Editing a nanobody against a DUF4280 domain-containing protein

The nanobody covers a surface of this Actinomycetes protein where strands bearing leucine and isoleucine meet proline-rich loops, with charged side chains scattered among them. None of these binders has been made or assayed, so all structures and binding effects are predictions.

Target sequence: MATVLTTGSQLQCAHGGSVTLTGGRSALKVDGKPVIARADVMGATISGCSTPTSSPPAPVTKPCLAVTSLIAGESTNLSAGGMKVLTTDARGLTDGIAPDGPGQWSSKSAGHSKLSAS

Starting nanobody: EVQLQESGGGLVQAGGSLRLSCAASGSISYIIQMGWYRQAPGKQREVVAVINSYGGPFYVDSVKGRFTISRDNAKNTVYLQMNSLKPEDTAVYYCNVITLRPKGPQEWGKGTLVTVSS

Here is the predicted structure of the unmutated complex.
Amino acid sequence: MATVLTTGSQLQCAHGGSVTLTGGRSALKVDGKPVIARADVMGATISGCSTPTSSPPAPVTKPCLAVTSLIAGESTNLSAGGMKVLTTDARGLTDGIAPDGPGQWSSKSAGHSKLSAS
Amino acid sequence: EVQLQESGGGLVQAGGSLRLSCAASGSISYIIQMGWYRQAPGKQREVVAVINSYGGPFYVDSVKGRFTISRDNAKNTVYLQMNSLKPEDTAVYYCNVITLRPKGPQEWGKGTLVTVSS
């Protein structure tokens, strides 16, 4: 069981960037805020990632600018509008590049404690 | 533009192995990460493995220990060695790259089908 994510939840990359949530699944709300699904995070803009931009001849780095994948955190028992709801287990990759590997994002806070799913 | 050509897909018995290749051409100096995604019928495209210009591979948990991603920079080619294949690995496998370009940072291949029979 994990807490359901909404448009009010905080999602971040591993270097402090914030994922911008512009909408959700209005069929289900928590505290007046729509829950979110895969479609709401895929391609979402990231701002504030601290990874610098560097290009050849220096080693290449690039800040996280967008979510590129979801690899966990879709609920198996809760859907809204026919789409699986995301929980605080949600995580995946970004388009960021650092020496320690590809950019990653995860849930930092659901922003509530009222609804859970598995 | 980057053009991606996958090869090495096919039909294999469970427990078998395949090696996928993806050769990149065109504006290849901007490529900073290469990887493999897969899409099974009726499912969303999901990340399998990625590797950046440092090496530094990432694998989704379901393939760790069975799949190995590698990169030949001289040939601008990424490989996916798939061992101990399972029927659930059946999917179209897509090559993917991330570039330094500000817009449209991802480029995709046309895909190569892998079918694992029991």

Numbering is sequential along each chain. Edits always refer to the binder, and each mutant is compared with the parent sequence, the best design so far, which changes only where stated.

What does Ile32Thr + Val50Ala + Leu100Gln do?

Prediction: Little change in binding is expected. In CDR1, Thr32 keeps target Ile97 but loses target Val60 and Lys62, while Ala50 in CDR2 only grazes target Leu93 and Pro102. Gln100 in CDR3 now rests on target Val60, perhaps compensating.

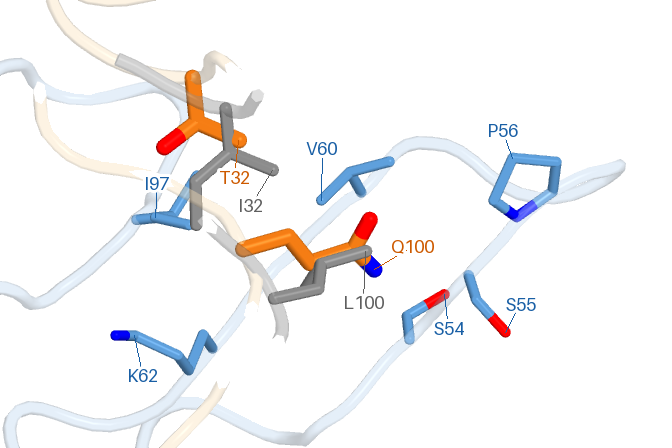
Leu100Gln and Ile32Thr, with old side chains gray, new ones orange, and target residues including Val60, Lys62 and Ile97 blue. These views use one predicted model apiece and draw its polar contacts as dashes; the discussion ignores those that don't recur across predictions.

How does Asn52Asp + Leu100Asn + Gln106Gly fare?

Prediction: It is expected to hurt greatly. CDR2 position 52 still touches target Ile97 but now brings a charge to that nonpolar neighbor. Gly106 in CDR3 loses target Thr68, and the salt bridge from binder Asp61 to target Arg91 disappears.

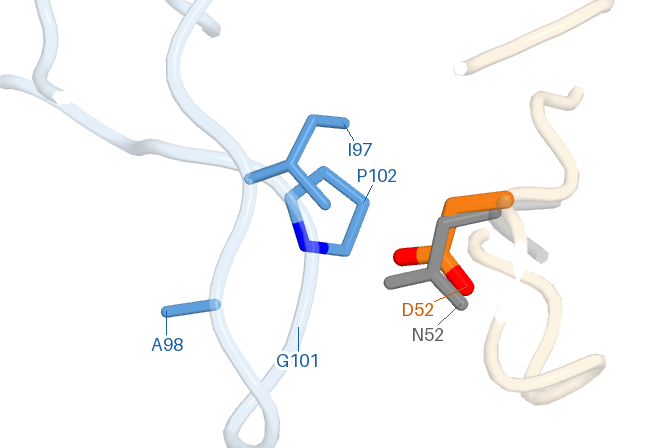
Asn52Asp beside target Ile97, Ala98 and Gly101.

What follows from Ile32Met alone?

Prediction: This edit is expected to help, and it enters the parent sequence. Met32 keeps target Val60 and Ile97 while releasing target Lys62. Its flexible chain may let the binder settle better, since binder Phe58 gains target Gln104 and binder Val60 gains target Ile71.

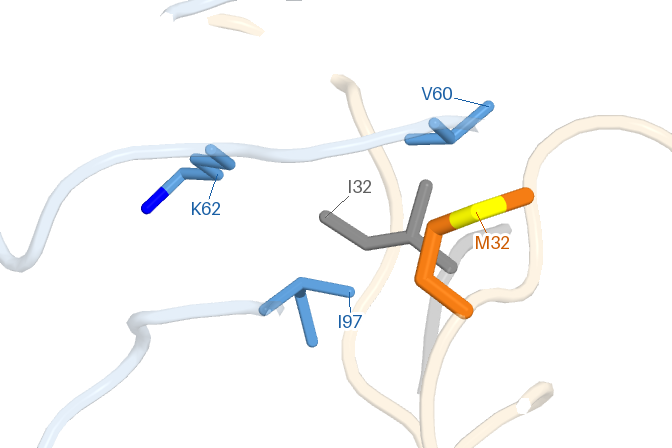
Ile32Met with target Val60, Lys62 and Ile97.

What about Asn52Trp + Tyr54Trp + Phe58Glu?

Prediction: These CDR2 edits are expected to hurt severely. The mutant cannot be placed reliably. In the parent sequence, Asn52 and Tyr54 hydrogen-bond to target backbone and Phe58 covers target Ile71, Leu93 and Pro102, an arrangement that added bulk and charge may disrupt.

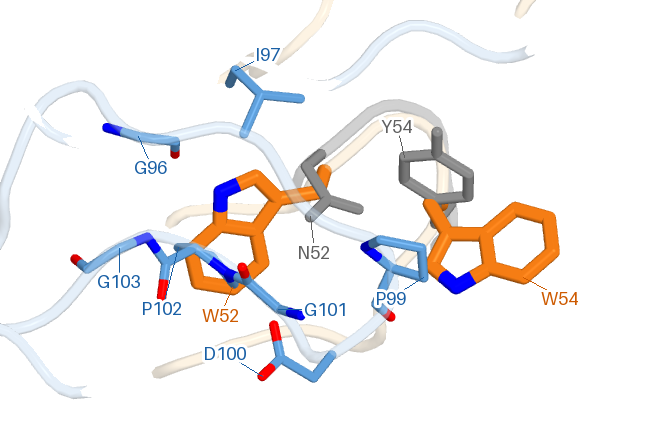
Tyr54Trp and Asn52Trp overlaid on the earlier pose, near target Ile97, Pro99 and Pro102.

How does Gln33Ala + Phe58Ile compare?

Prediction: The pair is expected to hurt badly, and its position on the target is uncertain. Smaller side chains may fail to replace CDR1 Gln33 against target Ile97 and Pro102, or the Phe58 ring against target Ile71 and Leu93.

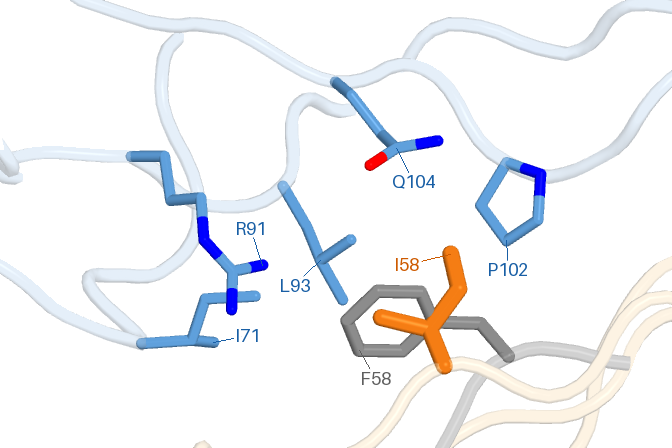
Phe58Ile with target Ile71, Leu93 and Pro102.

What happens with Met32Ile + Gln33Leu + Leu100Met?

Prediction: This mutant is expected to hurt binding substantially. Ile32 regains target Lys62, Leu33 keeps glutamine's partners, and Met100 moves from target Val60 to Lys62. Losing Met32 probably contributes, but these contacts do not explain so large a drop.

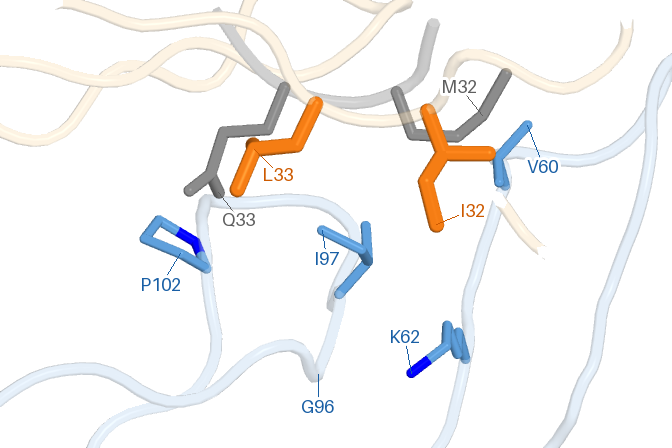
Met32Ile and Gln33Leu near target Val60, Ile97 and Pro102.

What does Asn52His do by itself?

Prediction: It is expected to hurt greatly. Asn52 hydrogen-bonds to the backbone of target Ala98 and Gly101, whereas histidine simply lies against target Ile97 and Gly101. The ring probably fits this loop less well than the small amide.

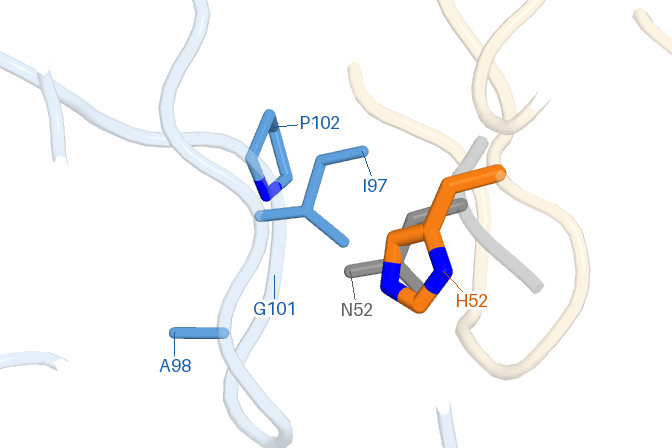
Asn52His beside target Ile97, Ala98 and Gly101.

How does Tyr30Gly + Gly56Ser fare?

Prediction: Together they are expected to help, and both are carried forward. CDR1 position 30 has no lasting target contact either way, and Ser56 in CDR2 adds only a faint touch on target Pro99. The contacts leave the gain unexplained.

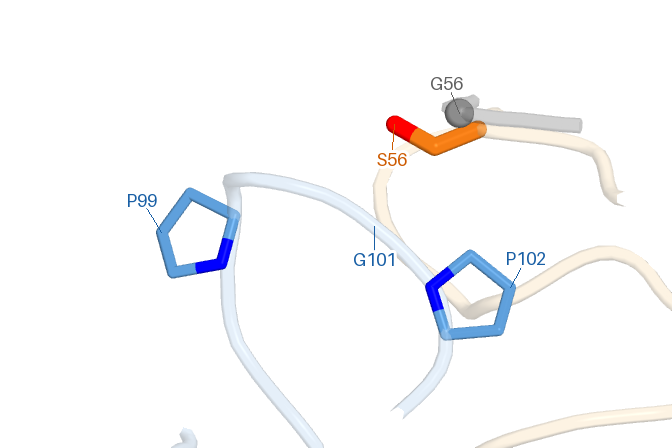
Gly56Ser near target Pro99, Gly101 and Pro102.

What comes of Pro57Thr + Ile98Leu + Gly104Thr?

Prediction: Binding is expected to stay about level. In CDR3, Leu98 keeps target Asp95 and adds Ile97, while Thr104 brushes target Thr68. Thr57 in CDR2 loses a marginal contact. The binder also sits differently, which obscures individual effects.

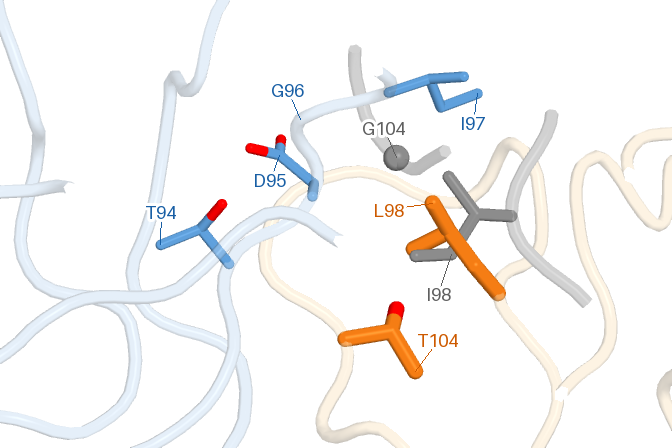
Ile98Leu and Gly104Thr with target Asp95 and Ile97.

What about Val50Asn + Tyr54Asp + Pro105Gly?

Prediction: The combination is expected to hurt severely, and no dependable bound arrangement emerges. Asparagine may suit target Leu93 and Pro102 less than valine does, aspartate removes a ring from target Pro99, and glycine may loosen CDR3. Their effects cannot be separated here.

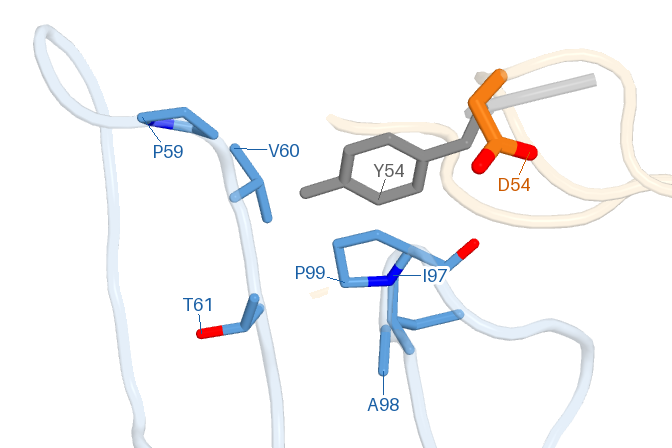
Tyr54Asp overlaid on the earlier pose, near target Val60, Ala98 and Pro99.

How does Asn52Gln + Ile98Thr compare?

Prediction: These edits are expected to hurt considerably. The longer Gln52 leans on target Ile97, Gly101 and Pro102 but lacks asparagine's hydrogen bond to target Ala98, suggesting that the amide's reach matters. The smaller Thr98 nearly loses target Asp95.

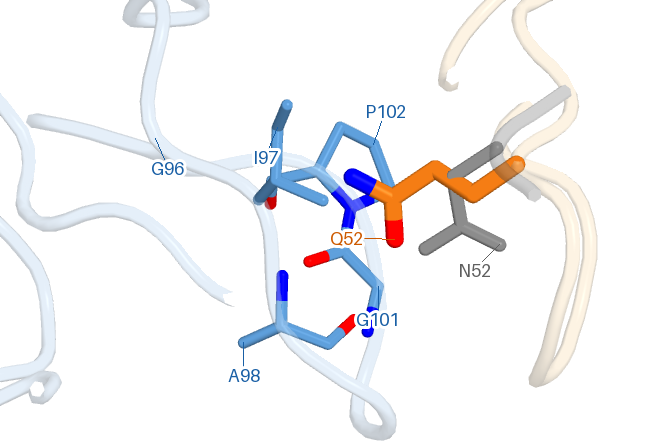
Asn52Gln with target Ile97, Ala98 and Pro102.

What is the effect of Asn52Leu?

Prediction: Leucine is expected to hurt. Though close to asparagine in size, it has no side-chain group to hydrogen-bond with target Ala98. Its contacts with target Ile97, Gly101 and Pro102 apparently do not replace that polar fit.

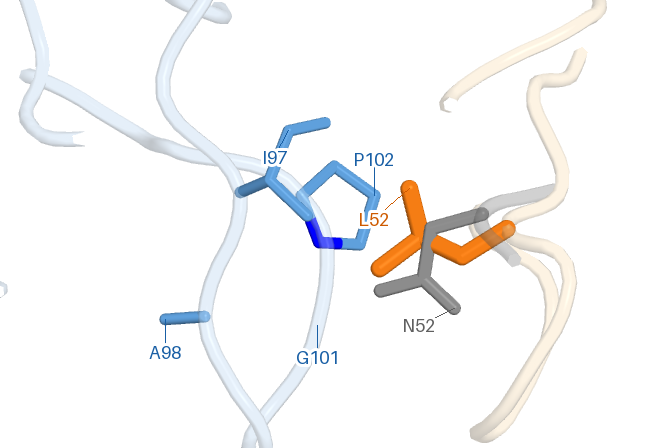
Asn52Leu beside target Ile97, Gly101 and Pro102.

What happens with Asn52Pro + Tyr54Trp + Ser56Leu?

Prediction: This set is expected to hurt. Pro52 meets target Ile97 and Pro102, and Trp54 meets target Pro59 and Pro99, but the hydrogen bonds to target Ala98 and Val60 vanish. Leu56 only skims the surface.

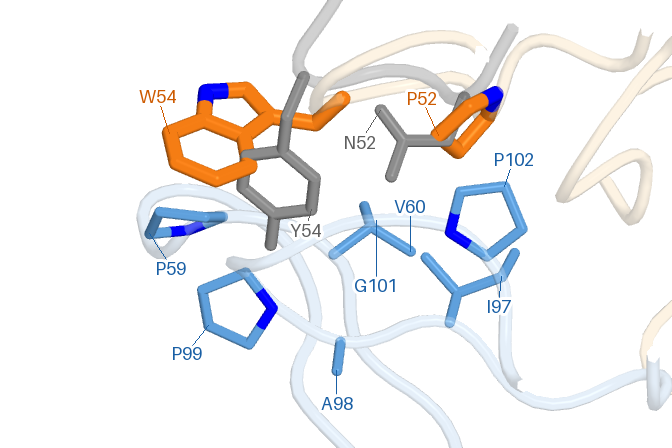
Tyr54Trp and Asn52Pro near target Pro59, Ile97 and Pro99.

How does Met32Tyr + Asn52Trp + Pro105Asn fare?

Prediction: It is expected to hurt a great deal. Asn105 gains a hydrogen bond to target Asp95, but Tyr32 loses target Ile97 and Trp52 loses the bond to target Ala98. Binder Val47 and Val50 leave target Leu93, as though the bulky rings displace the binder.

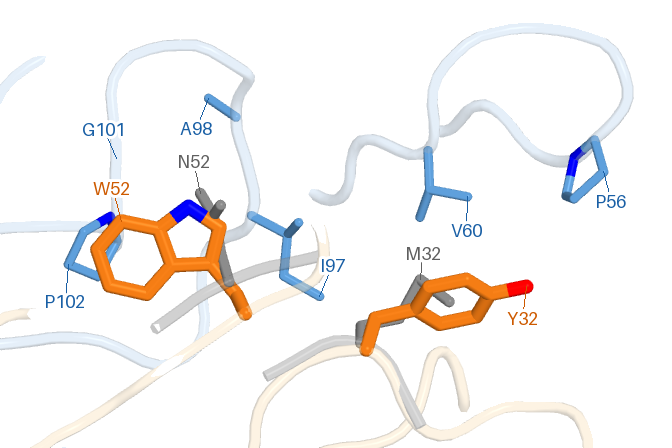
Asn52Trp and Met32Tyr with target Val60, Ile97 and Gly101.

What does Gln33Tyr do?

Prediction: Tyrosine is expected to hurt sharply. Gln33 lightly touches target Gly96, Ile97 and Pro102, whereas the ring presses against target Asp95 and Pro102. The added contact may reflect crowding more than fit.

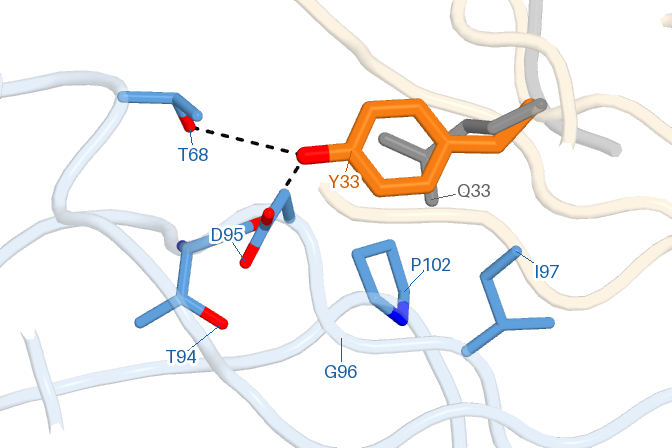
Gln33Tyr beside target Asp95, Ile97 and Pro102.

What comes of Ile28Thr + Ser53Ile + Pro102Gly?

Prediction: These edits are expected to help, and the mutant becomes the parent sequence. Where CDR2 Ser53 grazes target Ile97, isoleucine makes nonpolar contact with target Val60. CDR3 position 102, previously unengaged, now hydrogen-bonds through its backbone to target Lys62, perhaps aided by glycine's flexibility. CDR1 position 28 stays off the target. No single edit can be credited.

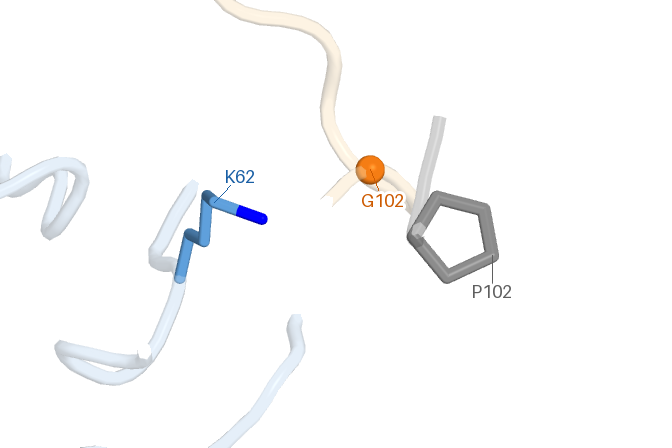
Binder Pro102Gly with target Lys62.

What follows from Tyr54Asp alone?

Prediction: No clear change is expected. Asp54 gives up tyrosine's contacts with target Val60 and Pro99. Binder Asn52 trades its hydrogen bonds for contact with target Ile97 and Pro102, and binder Phe58 regains target Gln104, possibly offsetting the loss. Hydrogen bonding alone therefore seems not to explain the preference for Asn52.

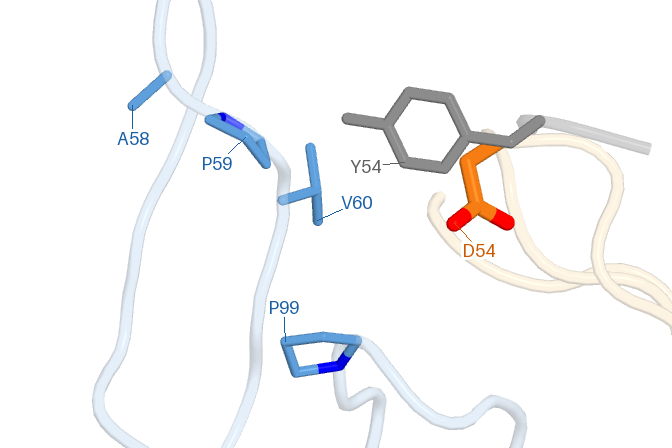
Tyr54Asp near target Pro59, Val60 and Pro99.

How does Met32Val + Gln33His + Phe58Gln compare?

Prediction: The edits are expected to hurt markedly. Val32 scarcely reaches target Val60, and Gln58 loses target Ile71. His33 adds hydrogen bonds to the backbone of target Asp95 and Gly96, which apparently cannot offset the reduced nonpolar contact.

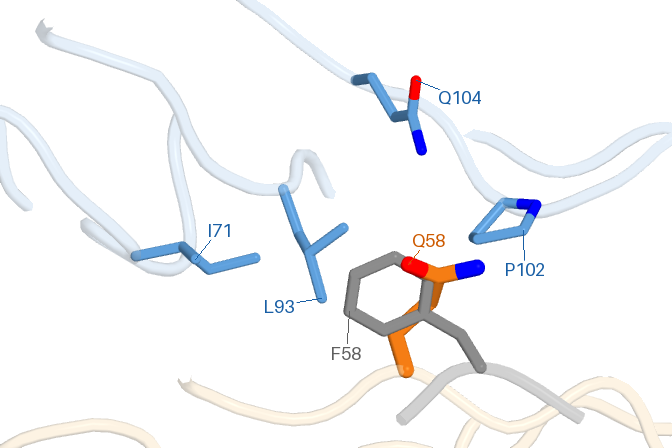
Phe58Gln with target Ile71, Leu93 and Pro102.

The best design overall carries Ile28Thr + Tyr30Gly + Ile32Met + Ser53Ile + Gly56Ser + Pro102Gly. It is predicted to bind far better than the start, with a confidently modelled interface.

Final nanobody: EVQLQESGGGLVQAGGSLRLSCAASGSTSGIMQMGWYRQAPGKQREVVAVINIYGSPFYVDSVKGRFTISRDNAKNTVYLQMNSLKPEDTAVYYCNVITLRGKGPQEWGKGTLVTVSS

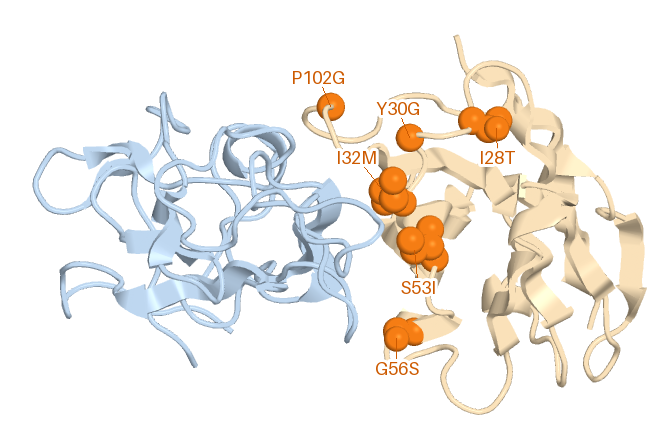
The whole final complex, with the target pale blue, the binder pale orange, and side chains that differ from the start as orange spheres.

For this target, the predictions favor nonpolar cover: binder Val47, Val50, Phe58 and Val60 over the patch formed by target Ile71, Leu93 and Pro102, and binder Met32 and Ile53 against target Val60. They also favor small, neutral, polar side chains along the target loop around Ala98 and Pro99, whose backbone hydrogen-bonds with binder Asn52 and Ser56. In the final model, CDR3 offers backbone hydrogen bonds to target Lys62 and Asp95, with binder Ile98 lying against both.

The clearest things to avoid are replacing binder Asn52 and putting tyrosine at binder position 33. Replacing binder Phe58 also looks risky, although that evidence comes only from combined edits. Binder Tyr54, despite its contacts, can become aspartate in the final design at little predicted cost.